The target was an AsnC family transcriptional regulator from Paracoccaceae, or possibly one domain of it. Its site comprised an exposed strand edge, a neighbouring helix and a C-terminal tail bearing two phenylalanines.

Target sequence: MTICVFIQIRCKPGTTYKVAEDIALREIHSELYSTSGEYDLLMKLYIPSGEDVGKFINEHLLTIPDIERSVTTMTFKAF

Starting minibinder, 88 residues: HMRALFRRAERRLRRLLRENGFVLLRAELSPDESRFTLDAADPGDPDTVVRGIFDDEMTPEQADELVDQMINDLRDRRALVEARRAAQ

Predicted structure:
């Protein structure tokens, strides 16, 4: 079974493209989108059941200094 | 079904949050009872929220697994945030 994870990311002003490029180079996501409102980026990824792939993802995200805030949403259904 | 699943997931999450020193921010069953949401955070890292969304197609075992993944994510983030702050 696979968990679908969405991560909403708020970046320091003026850094969104730099953060998006850093995420893209790490190749850890299934999809990455620019968004408007409180958050600047939306990342989608899948975690296989029984795996701690989320630990790997978190290690990559927390090394990106321009990320100010994030919300991780976990669900079993991707629509 | 959904009320029972909601109580199961909330009870499991509250126990694990207490054992790890995390906090429950929100537990809400949707008005149509088609889904429920559990939000949790590390009080030492309030800028990071972990949310679980549960629906009527999930088994009790799948709900338990999602709760466990929420806790794993909070624990992983706590360890990494502490390491990052020490390096700053």
């Amino acid at each position: 079974m696979t968990i679908c994870v969405f991560i909403q990311i708020r970046c320091k002003p003026g850094t969104t493209y730099k953060v998006a490029e850093d995420i893209a180079l790490r190749e850890i996501h299934s999809e990455l989108y620019s968004t408007s409102g409180e958050y600047d980026l939306l990342m989608k990824l899948y975690i296989p059941s029984g795996e701690d792939v989320g630990k790997f993802i978190n290690e990559h995200l927390l090394t990106i200094p321009d990320i100010e805030r994030s919300v991780t949403t976990m669900t079993f259904k991707a629509f | 079904h959904m009320r029972a699943l909601f109580r199961r997931a909330e009870r499991r999450l509250r126990r694990l949050l207490r054992e790890n020193g995390f906090v429950l921010l929100r537990a809400e069953l949707s008005p149509d009872e088609s889904r429920f949401t559990l939000d949790a955070a590390d009080p030492g890292d309030p800028d990071t929220v972990v949310r679980g969304i549960f629906d009527d197609e999930m088994t009790p075992e799948q709900a338990d697994e999602l709760v466990d993944q929420m806790i794993n994510d909070l624990r992983d983030r706590r360890a990494l945030v502490e390491a990052r702050r020490a390096a700053q």

The binder's third strand paired through backbone hydrogen bonds with target Ser70, Thr72 and Met74, while its second helix lay across the adjacent surface. All structures and outcomes here were computed, not measured, and real binding may differ.

The first mutant, Glu57Arg/Leu66Met, improved predicted affinity and became the incumbent, the design to build on and beat. Loop residue 57 traded a salt bridge with target Lys77 for packing against Phe76, Lys77 and Phe79 and hydrogen bonds to the tail's backbone. In the second helix, Met66 kept target Met74 and Thr75 but released Ile3 and Phe76. The broader hold on the tail plausibly helped, although neither change was tested alone.

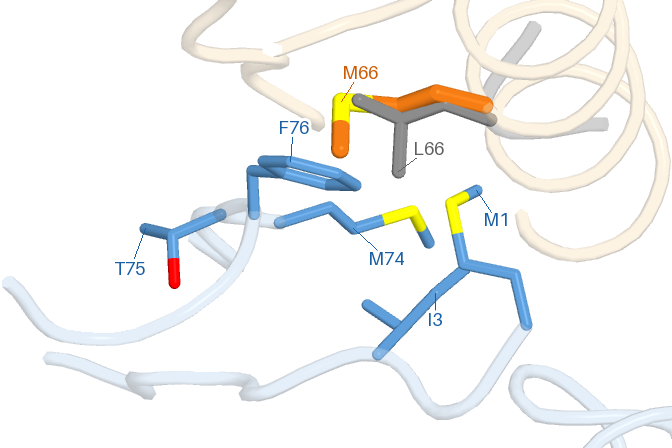
Leu66Met, with the old side chain gray, the new one orange, and target Met1, Ile3, Met74, Thr75 and Phe76 blue. These views use one predicted model apiece and draw its polar contacts as dashes; the text goes by what most predictions agree on, which may be fewer bonds.

In the model, Asp76His rendered the binder less sticky toward the target. This helix change replaced a like-charge pairing with target Asp52 by a hydrogen bond and added packing against Gly54 and Asn58. Farther along, however, binder Leu80 and Val81 lost contacts with the target helix, which may have outweighed the gain.

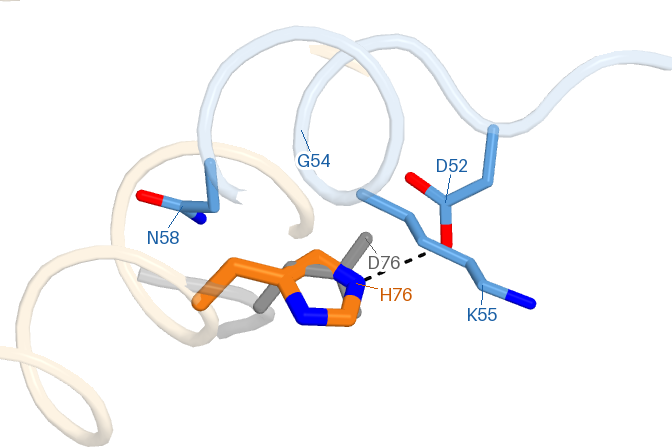
Asp76His beside target Asp52, Gly54, Lys55 and Asn58.

The model reported greatly impaired binding for Asp55Ser. This strand residue only grazed target Phe76 and Phe79, yet its replacement cost binder Arg57 its packing against Phe76 and Lys77. The aspartate may have held the arginine in position.

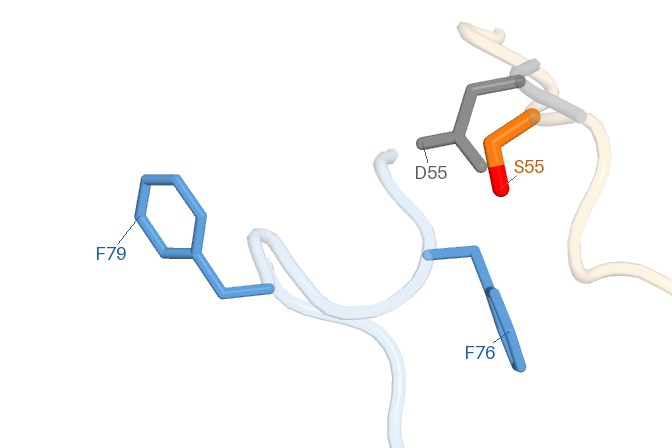
Asp55Ser near target Phe76 and Phe79.

For Met66Ile/Asp73His, predicted affinity declined from the incumbent's. Within the helix, Ile66 added target Phe76, and His73 added Gly54 and Thr72. Binder Arg57 again lost part of its hold on the tail, a possible reason for the decline.

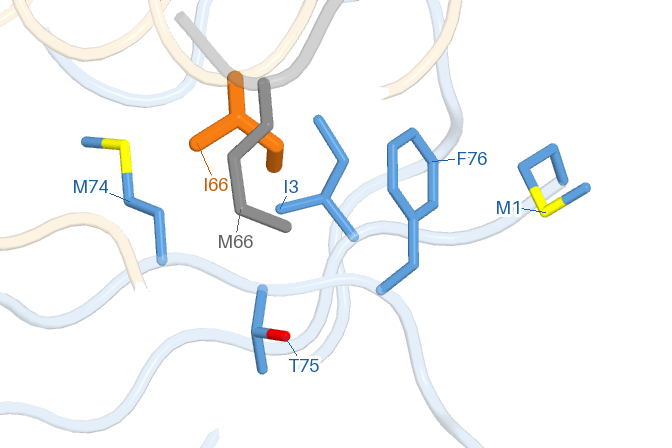
Met66Ile among target Met1, Ile3, Met74, Thr75 and Phe76.

Asp47Arg/Met58Ser made the modelled binder far less sticky, leaving no reliable bound arrangement. Of these loop residues, Asp47 had formed a salt bridge with target Arg69, and Met58 had rested against target Phe76. Charge repulsion and lost nonpolar contact were both plausible causes.

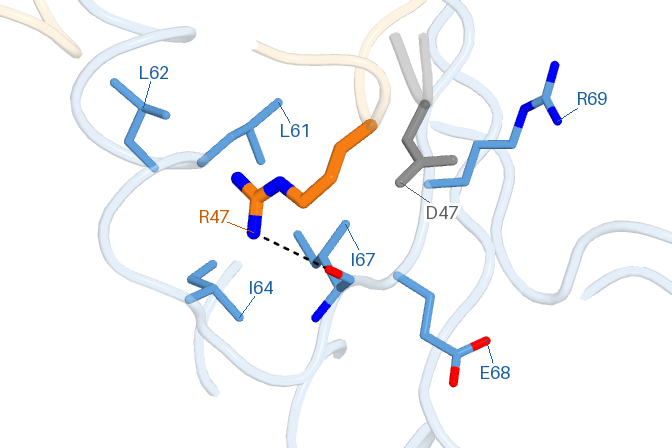
Asp47Arg with target residues including Ile67, Glu68 and Arg69.

Computed binding was severely impaired by Met66Tyr, and the binder could not be placed with confidence. The flexible methionine had fitted against target Met74 and Thr75, where a rigid ring with a polar tip perhaps could not settle.

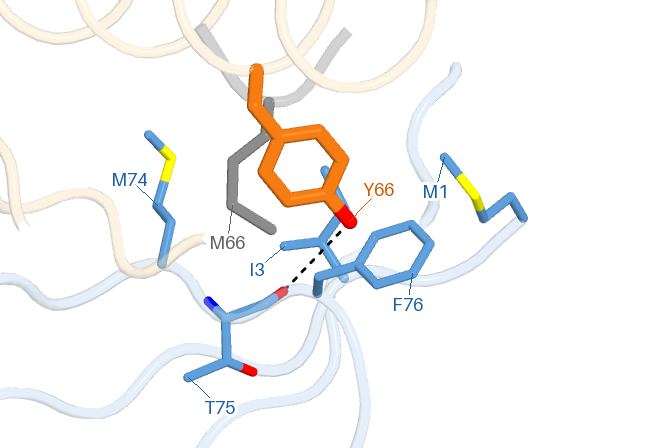
Met66Tyr with target Met1, Ile3, Met74, Thr75 and Phe76.

The affinity expected of Arg57Met/Val81Met fell below the incumbent's. Helix residue 81 still touched target Leu62, but Met57 merely brushed Phe76. Methionine cannot donate arginine's side-chain hydrogen bonds to the tail, making the loop change the likelier cause.

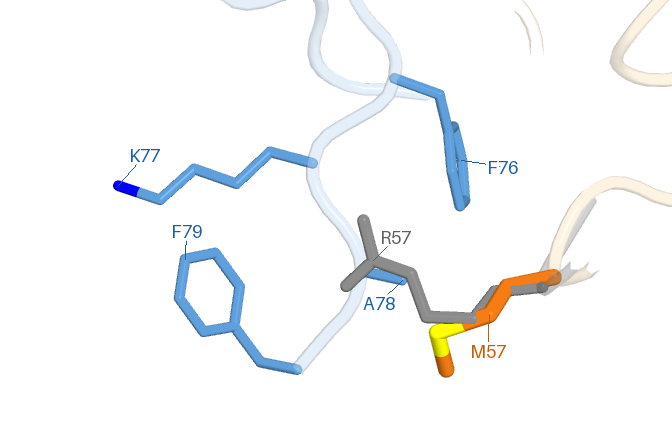
Arg57Met beside target Phe76, Lys77, Ala78 and Phe79.

Ile53Val/Gln62Phe left the binder much less sticky in the prediction. The shorter strand residue kept its backbone bond to target Met74 but lost Thr73. In the helix, Phe62 added target Ile3, while binder Glu65 left target Met1. These modest shifts did not readily explain so large a decline.

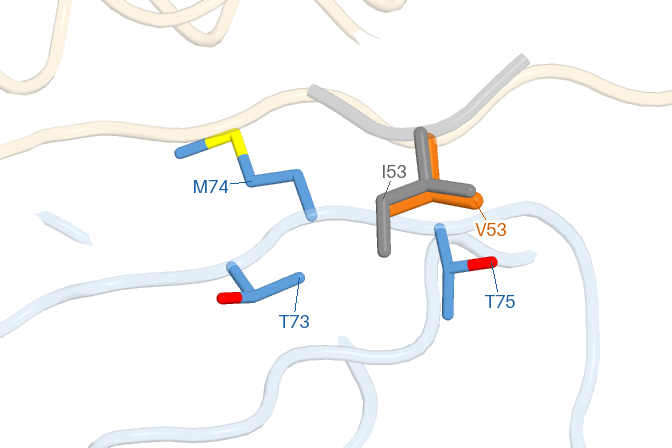
Ile53Val against target Thr73, Met74 and Thr75.

For Arg57Leu/Gln62Tyr, the model returned greatly weakened binding and no dependable complex. Leucine could not reproduce the arginine's hydrogen bonds to the tail, and tyrosine may have crowded target Met1 and Phe76, where the glutamine had lain.

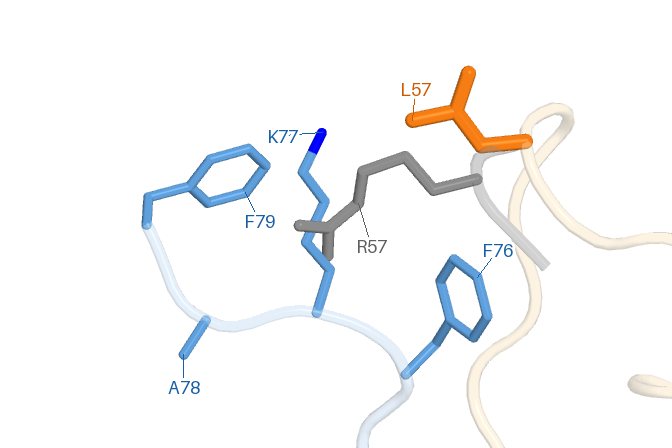
Arg57Leu with target Phe76, Lys77, Ala78 and Phe79.

Predicted affinity rose with Asp73Phe/Leu80Lys, which became the incumbent. Asp73 had hydrogen-bonded to target Asn58 and touched Met74; the ring now nestled among Gly54, Ile57, Asn58, Thr72 and Met74, suggesting a patch suited to nonpolar bulk. Lys80 gave up target Lys55 but stayed beside Glu59, a compatible charge. The two contributions were not separated.

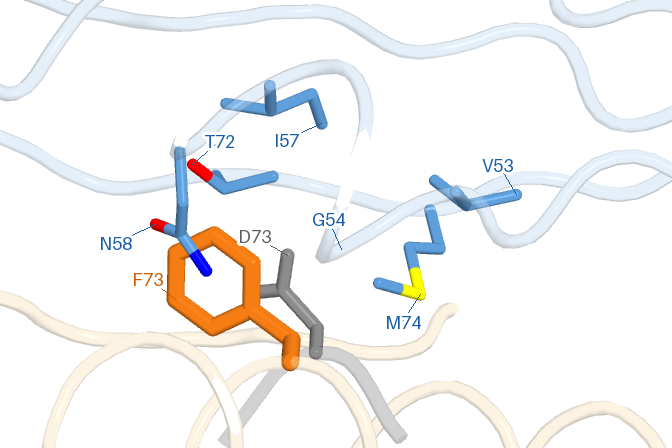
Asp73Phe among target Val53, Gly54, Ile57, Asn58, Thr72 and Met74.

Gln69Leu/Asp76His rendered the modelled binder stickier and was also carried forward. Helix residue 69 moved from target Val53 and Met74 to Ile3, a natural partner for leucine. His76 and binder Asn72 both hydrogen-bonded to target Asp52. The histidine made the same contacts as in its earlier, unfavorable mutant, so either its new neighbours suited it or Leu69 covered its cost.

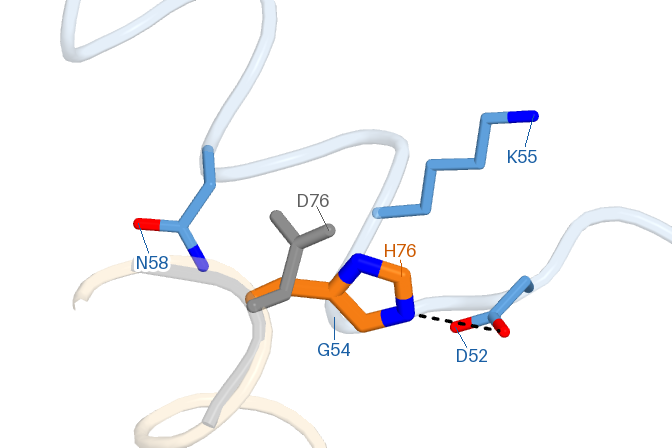
Asp76His with target Asp52, Gly54, Lys55 and Asn58.

The model indicated poorer binding for Ile53Tyr/Lys80Tyr. Tyr53 lost target Thr73, as valine had, and Tyr80 exchanged target Glu59 and Leu62 for Thr63. Binder Arg57 also loosened on the tail, so the rings may have disturbed both ends of the interface.

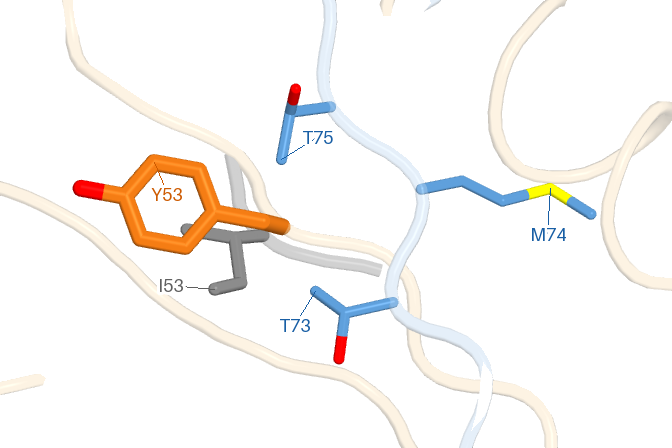
Ile53Tyr against target Thr73, Met74 and Thr75.

Met66Trp/Leu69Val brought a decline in computed affinity. Trp66 swapped target Met1 for Phe76, and Val69 left Ile3 for Val53 and Met74. Binder Val50 and Ile53 lost packing along the paired strands, as though the bulky indole had nudged them aside.

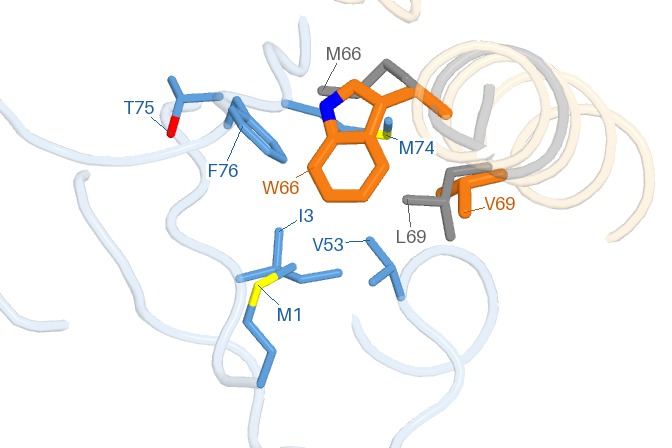
Met66Trp/Leu69Val among target Met1, Ile3, Val53, Met74, Thr75 and Phe76.

With Gln62Met/Phe73Tyr, the binder was predicted to be far less sticky. Tyr73 retained the phenylalanine's contacts and added a hydrogen bond to target Thr72, whereas binder residues 62 and 66 both lost target Met1. That loss, or the cost of burying a hydroxyl, may have contributed, but the size of the drop remained unexplained.

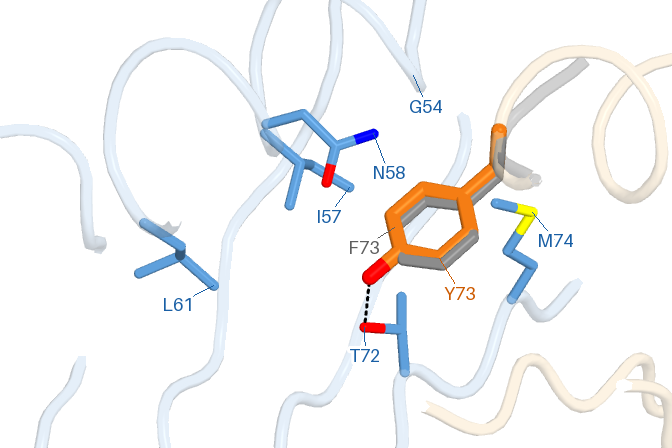
Phe73Tyr among target Gly54, Ile57, Asn58, Leu61, Thr72 and Met74.

Modelled binding was greatly impaired for Asp47His/Gly52Glu, with no trustworthy placement of the binder. The acidic partner of target Arg69 was again removed. Gly52, in the pairing strand, had scarcely reached target Met74 and may have had no room for a charged side chain.

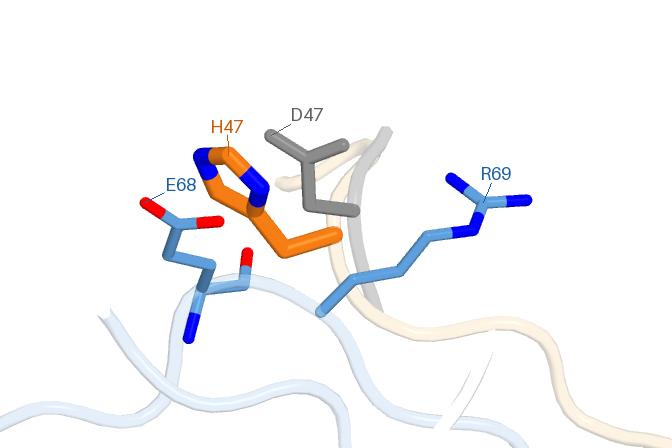
Asp47His, laid onto the earlier design's pose, near target Glu68 and Arg69.

Expected affinity dropped steeply for Arg57Asp/Phe73Asp. Asp57 formed a salt bridge with target Lys77 but surrendered both tail phenylalanines and the hydrogen bond to the backbone. Asp73 bonded to target Asn58 but lost Ile57 and Thr72. The new polar links apparently could not repay the lost packing.

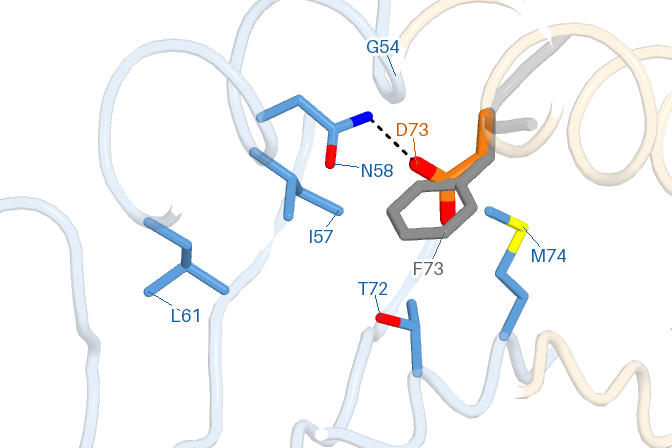
Phe73Asp among target Gly54, Ile57, Asn58, Leu61, Thr72 and Met74.

Arg12Tyr made the binder stickier in the model and was kept. Neither side chain at this first-helix position touched the target consistently, so the contacts offered no explanation; an effect on the binder's own fold was possible.

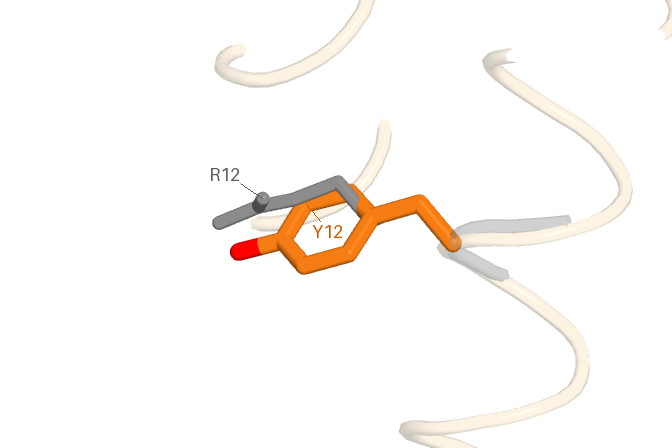
Arg12Tyr, with no target residue close enough to be drawn.

This last mutant was the best overall, with a confidently modelled interface and far better predicted binding than the start. It carried Arg12Tyr/Glu57Arg/Leu66Met/Gln69Leu/Asp73Phe/Asp76His/Leu80Lys.

Final sequence: HMRALFRRAERYLRRLLRENGFVLLRAELSPDESRFTLDAADPGDPDTVVRGIFDDRMTPEQADEMVDLMINFLRHRRAKVEARRAAQ

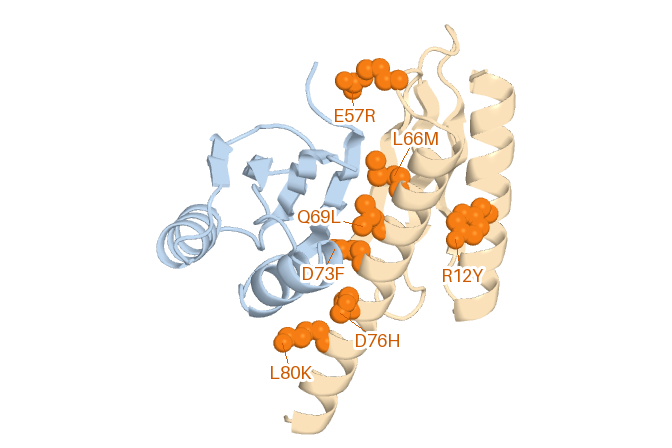
The final complex, with the target pale blue, the binder pale orange and side chains differing from the start as orange spheres.

The predictions favored a binder that paired Val49, Arg51 and Ile53 with the target's strand edge and secured both flanks, with an acid at 47 facing target Arg69 and an arginine at 57, apparently supported by binder Asp55, holding the tail. On the binder's second helix they favored flexible methionine at 66 and leucine at 69 against target Ile3, phenylalanine at 73 between the target's helix and strand, and, in that company, histidine at 76 facing target Asp52. They disfavored serine at binder position 55 and tyrosine at 66. On the less direct evidence of paired changes, they also argued against replacing binder Asp47, Gly52, Ile53, Arg57 or Gln62, or making Phe73 more polar.